The target is a hydrogenase maturation protease from Rhodothermus.

Target sequence: MKMVIGLGHPLRGDDAAGLEVAALLQSQKPKGVQVLRATDPFRLLAWWEGAEMVIVCDAVCSGAAVGTLHRLDIETTPLPSTWRSVSSHGIGLADVITLAQQLGRMPRRLILYGIEGACFDPGAPLSPAVAEVLPQAAQAILQELPHA

Starting binder: HKDKEELRKIFLKSLLKLIRKAFEDSLEKLDKKDEEEEFEEDEEEEEKEQRKKMYKIAKELIKLFEKAIEEGSDDYIKIFKLMLKFAKYIRSRQ

Co-folded model of the target and the binder:
């Protein structure tokens, strides 16, 4: 099973970025790929059990220029300590990855796409620089997937 | 020295016993609440399934913690930190 998961919160500014990328991908109805959206990263642990490939798209705050598109292949690159996504209920994506590693429940391959955000305030709109990169992020994720 | 290591193991196993009891009590409390609210089954069924998965994972973490302690592995520190975050997470959803 191959899947793409958009993480974020629809009502917290740029934290909607991953959800919007997932929506763009879902509208293209890619074959052989499940597209999911979540606000709570803990749900990923159950979803990716037994998965061949998982791509997660999330907003990050790492100090890079707003709208920067980051790519990390977790198999070959550990998650940097500067990678911070907005956590839900005290557990973030990094915690879920560590948990999966300890339980032996990692997908065969995990790729993270991070979109650098500027504003995460409740009720804030998506930043223009973030909004402009969403089609590029969706296209890059599609290119990771085998031809279906 | 082995005596310090054995004392540390005894302390950590006692701590683990308290954590295990707390998780088991939380699961028992959830089951009792579900009986009282049977009429809203559809919407709560997904949430109950999520909570049961969380508690199953908590039990697996406890087993990993015990194994790391017995083997003298430093992994128990990482697992303990995860259990603290996980307990906070479970509590926030009640």

Every structure and outcome here comes from computation, with no affinity measured.

The first variant, M54L, scores below the starting binder. Met54, on the binder's second helix, has no consistent contact with the target, yet with leucine there the binder can no longer be placed reliably. The contacts do not explain the loss, and methionine stays.

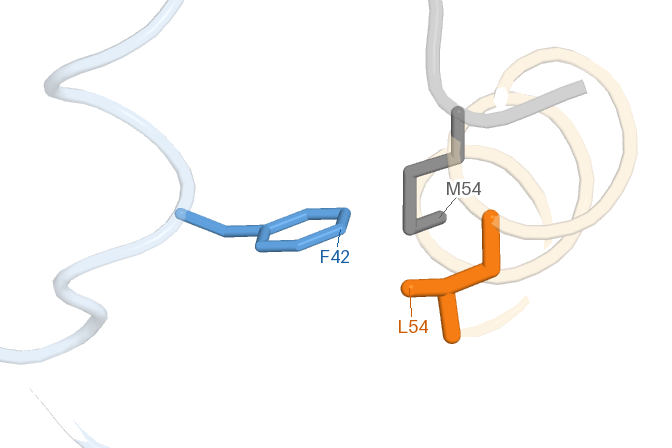
M54L near the target's Phe42, with the old side chain in gray, the new one in orange and target residues in blue. Each close-up shows one of several predicted models, with close polar atoms joined by dashes; some don't hold up in repeat predictions, and the text doesn't count them.

Combining E46Y, K53A, E60W and Y89I is predicted to impair binding. The original binder residues all reach the target: Glu46 pairs with Arg43, Lys53 rests on Ala46, Glu60 pairs with Arg105, and Tyr89 hydrogen-bonds to Asp40 while lying against Phe42 and Ile91. The variant has no dependable binding arrangement, so no single mutation can be blamed, and all are dropped.

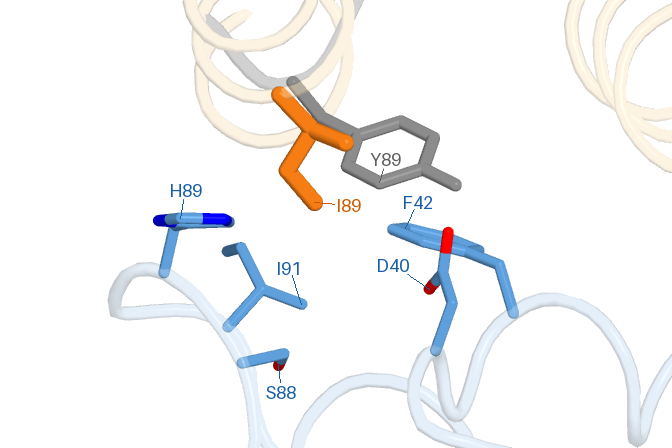
Y89I with the target's Asp40, Phe42, Ser88, His89 and Ile91.

E46I, L64F and Y89F together are predicted to be harmless. The binder shifts on the target. Its Ile46 gives up the salt bridge to Arg43, and Phe64 touches Gln102 but no longer Leu103. Phe89 lacks the hydroxyl that bonded to the target's Asp40, though its ring still meets Asp40 and Phe42. New contacts along the binder's second helix may offset these losses. The starting binder remains the working design.

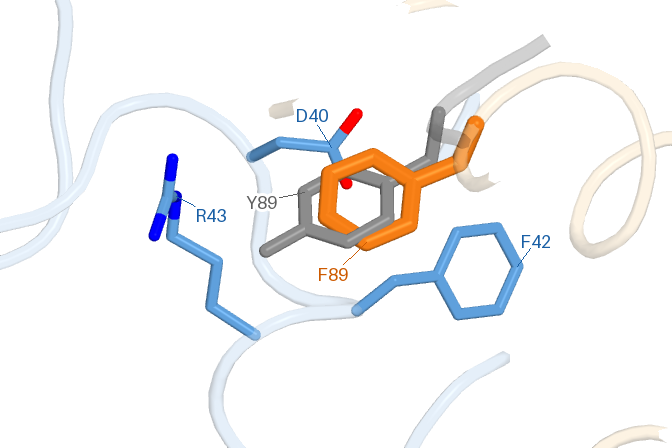
Y89F beside the target's Asp40, Phe42 and Arg43, with the old binder laid onto the new pose.

R93Q scores level with the working design. Glutamine on the binder's third helix loses the arginine's salt bridge to the target's Asp40, and the binder's Ser92 loses its hydrogen bond to the target's His89. These links appear dispensable, although small packing gains elsewhere may compensate. The mutation is not kept.

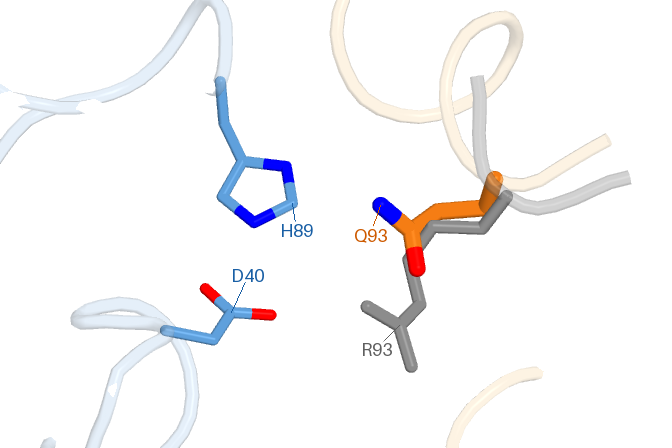
R93Q with the target's Asp40 and His89.

Y89H is predicted to be harmful. The binder's Tyr89 lies across the target's Asp40, Phe42 and Ile91, whereas the histidine variant finds no convincing position. Since phenylalanine was tolerated here, albeit alongside other mutations, the missing hydroxyl is probably not the whole story. Histidine's smaller, more polar ring may cover this partly hydrophobic patch poorly. Tyrosine stays.

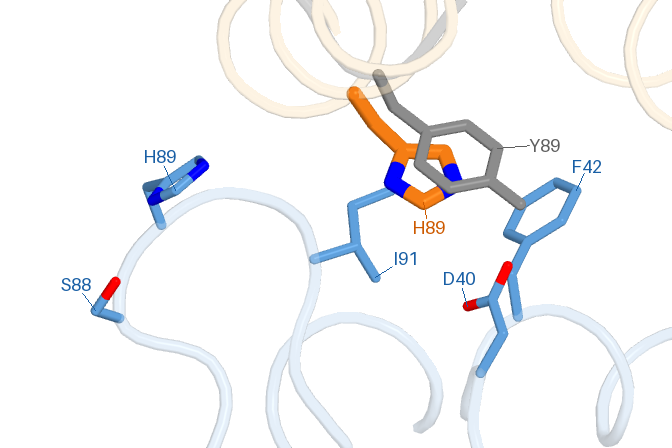
Y89H among the target's Asp40, Phe42, Ser88, His89 and Ile91.

E60T is inferior by the score and is also set aside. The binder's Glu60 does two jobs, leaning on the target's Leu103 while its carboxylate pairs with Arg105. Threonine is short and uncharged, so it plausibly does neither well, though the predicted complex is too uncertain to show this.

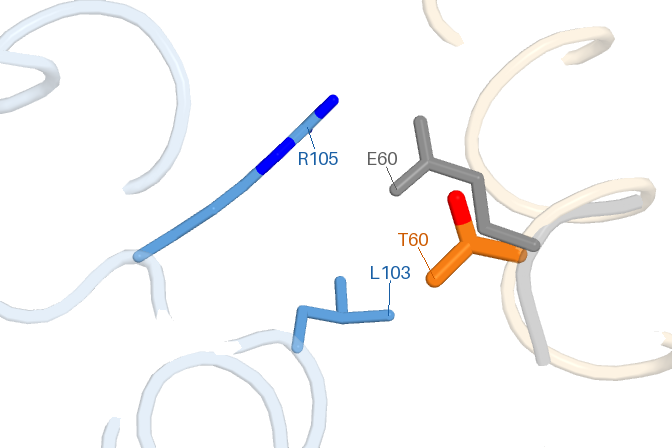
E60T near the target's Leu103 and Arg105, with the variant laid onto the earlier design's pose.

K53F is predicted to improve binding greatly. Lys53, on the binder's second helix, touched only the target's Ala46, while phenylalanine reaches Phe42, Leu45 and Ala46. The likely benefit is that a broad nonpolar ring covers this hydrophobic patch far better than a flexible, charged chain. Nearby, the binder's Ile57 trades the target's Leu99 for Leu103 and Arg105, and its Lys56 ends up close to the like-charged Arg105. This variant becomes the working design.

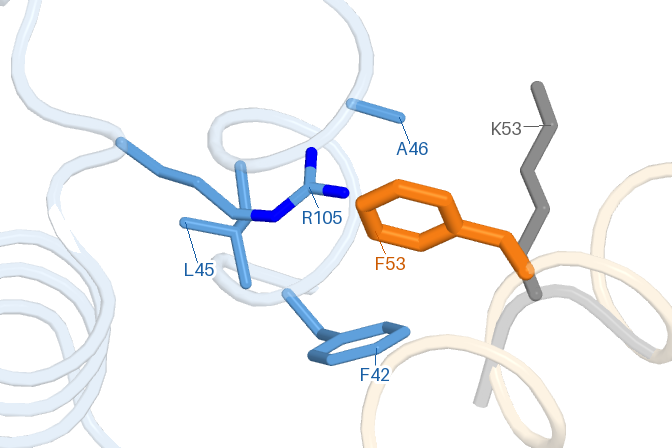
K53F with the target's Phe42, Leu45, Ala46 and Arg105.

Adding E47R, E49R and Q50M scores above the working design. Binder positions 47 and 49 make no lasting target contact before or after. Gln50 only grazed the target, but Met50 settles against Phe42 and Arg43, extending the nonpolar cover beside the binder's Phe53. That makes methionine the likeliest contributor, although the arginines also change the binder's charge and the effects cannot be separated. All three are carried forward.

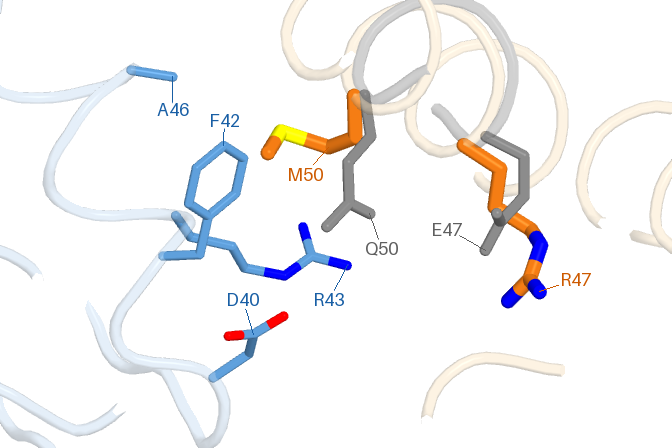
Q50M and E47R with the target's Asp40, Phe42, Arg43 and Ala46.

E46D leaves the score essentially unchanged. The binder's aspartate forms the same salt bridge with the target's Arg43 as glutamate did, so the shorter acid evidently still reaches. The working design keeps Glu46.

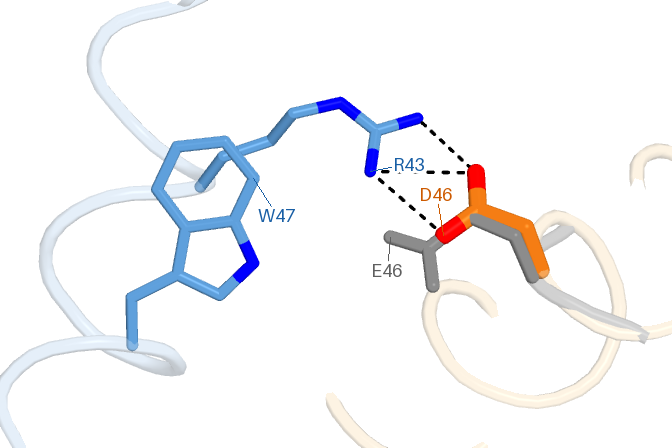
E46D beside the target's Arg43 and Trp47.

A variant with F53Y, K56D and L61F scores far below the working design. On paper it has attractions: the binder's Tyr53 keeps the ring's contacts and adds hydrogen bonds to the target's Arg105 and the backbone of Leu45, while Asp56 removes a positive charge near Arg105. However, Asp56 scarcely reaches that arginine, and Phe61 touches Leu99 but loses Leu103. A poorly fitting ring at 61 or the cost of burying a hydroxyl at 53 could be responsible, but the contacts do not settle it. None is kept.

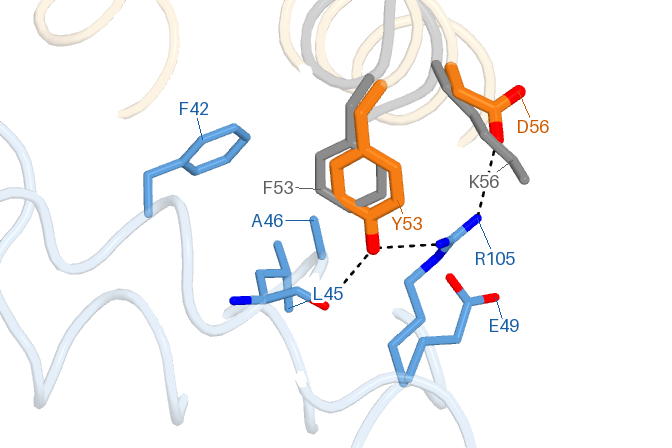
F53Y and K56D with the target's Phe42, Leu45, Ala46, Glu49 and Arg105.

L64Q is predicted to be harmless. The binder's Leu64 rests against the target's Gln102, and glutamine keeps that contact while hydrogen-bonding to its side chain and backbone. Such bonds may merely replace those the amides would make with water, which would explain the lack of gain. Leucine is retained.

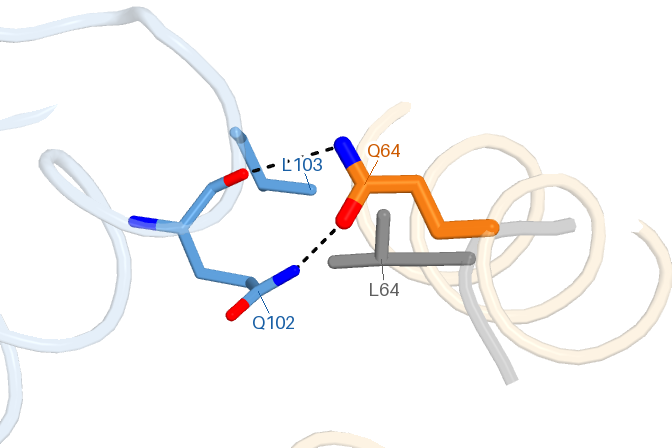
L64Q beside the target's Gln102 and Leu103.

Together, E60D, L61M and F86A are predicted to impair binding severely. The binder's Asp60 still pairs with the target's Arg105, and Met61 still meets Leu99 and Leu103. Ala86, however, loses the contact that Phe86 made with the target's Phe42, and the binder's Met54 loses Phe42 too. Uncovering that ring is the most plausible cause, though F86A is not tested alone. The working design stands.

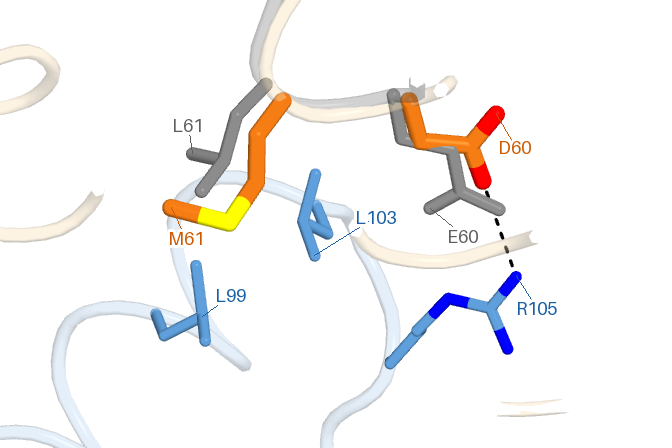
L61M and E60D with the target's Leu99, Leu103 and Arg105.

The combination of E46D, A68L, D75R and A87L is superior by the score. The binder's Asp46 preserves the salt bridge to the target's Arg43 and was neutral alone, so the gain probably comes from the others. Arg75 reaches from the third helix to hydrogen-bond with the target's Gln102, where Asp75 made no regular contact. Leu68 and Leu87 stay off the target but might firm up the binder's own packing. Elsewhere, the binder's Glu60 regains Leu103 and its Ile79 meets Gln102. All four mutations enter the working design.

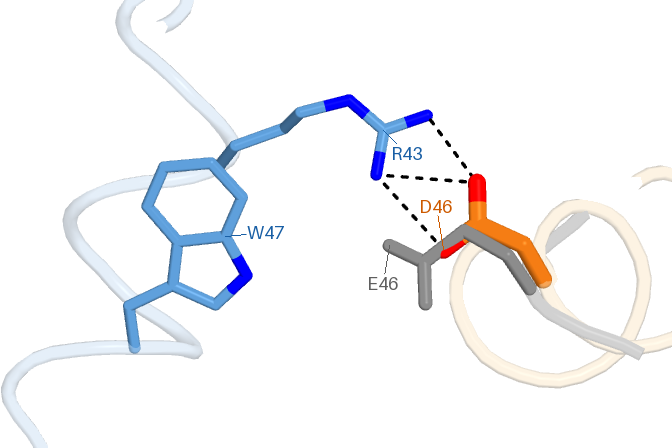
E46D with the target's Arg43 and Trp47.

With K13F, R51T and R93N, the score holds steady. Binder positions 13 and 51 have no persistent target contact in either form. Asn93 loses the salt bridge to the target's Asp40, but also removes a positive charge close to Arg43, so the two effects may cancel. The set is not adopted.

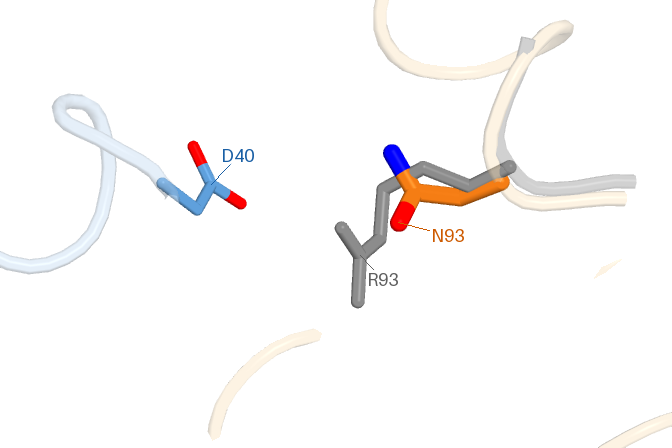
R93N near the target's Asp40.

K78I scores on a par with the working design. The binder's Lys78 touches the target's Gln102, and isoleucine touches Thr98 as well. Extra nonpolar contact at this fairly polar spot seems to be worth little, and lysine stays.

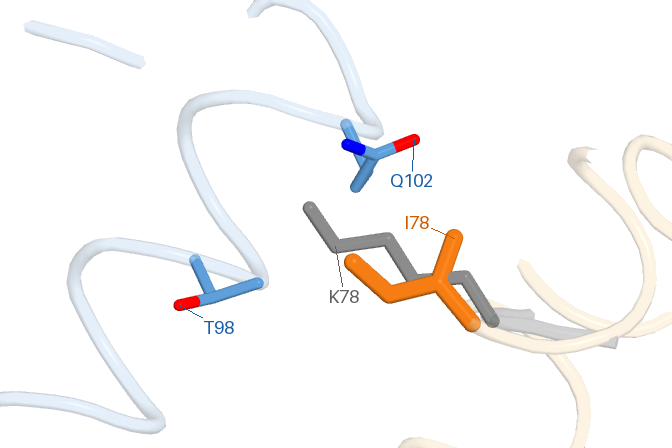
K78I beside the target's Thr98 and Gln102.

R93N on its own is predicted to be harmless. Again, the binder loses both its attraction to the target's Asp40 and its proximity to the like-charged Arg43. Together with the glutamine result, this suggests that Arg93 contributes little on balance. The working design is unchanged.

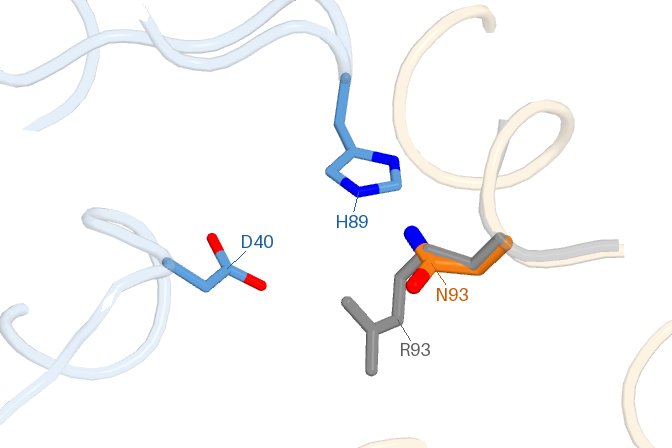
R93N with the target's Asp40 and His89.

The best design overall carries E46D, E47R, E49R, Q50M, K53F, A68L, D75R and A87L. It scores far above the starting binder, and its interface is predicted with confidence.

Final binder: HKDKEELRKIFLKSLLKLIRKAFEDSLEKLDKKDEEEEFEEDEEEDRKRMRKFMYKIAKELIKLFEKLIEEGSDRYIKIFKLMLKFLKYIRSRQ

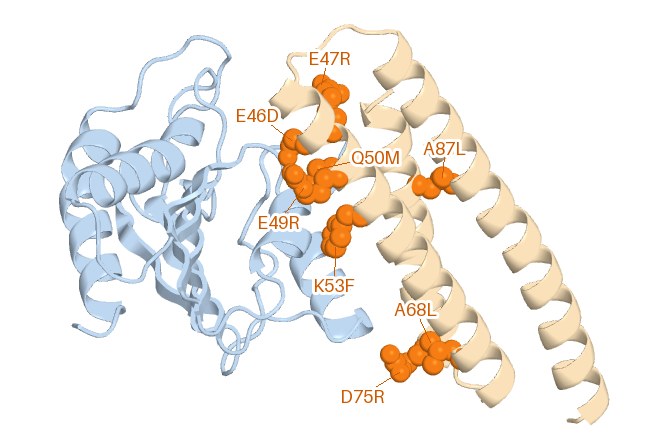
The final complex, with the target in pale blue, the binder in pale orange and side chains that differ from the start as orange spheres.

Above all, the predictions favor nonpolar cover for the target's Phe42, Leu45 and Ala46. Phenylalanine at binder position 53 is the clearest gain, and Met50, Met54, Ile57 and Phe86 join it around Phe42. Position 89 appears to need a large aromatic ring, with tyrosine also bonding to the target's Asp40. The binder's Leu61 and Leu82 continue the hydrophobic surface over the target's Leu99.

Around that core, the predictions favor glutamate at binder position 60, against the target's Leu103 and Arg105. Either acid at 46 pairs with Arg43, Lys85 pairs with Asp95, and arginine at 75 may help by reaching Gln102. Binder positions 64, 78 and 93 tolerate the substitutions tried without gaining from them.

The single mutations to avoid are leucine at 54, threonine at 60 and histidine at 89. Alanine at 86, tyrosine at 53 and phenylalanine at 61 are suspect, though each appears only in combination. Added hydrogen bonds do not reliably raise the score, so the predictions favor preserving the close fit around the target's Phe42 before seeking new polar contacts.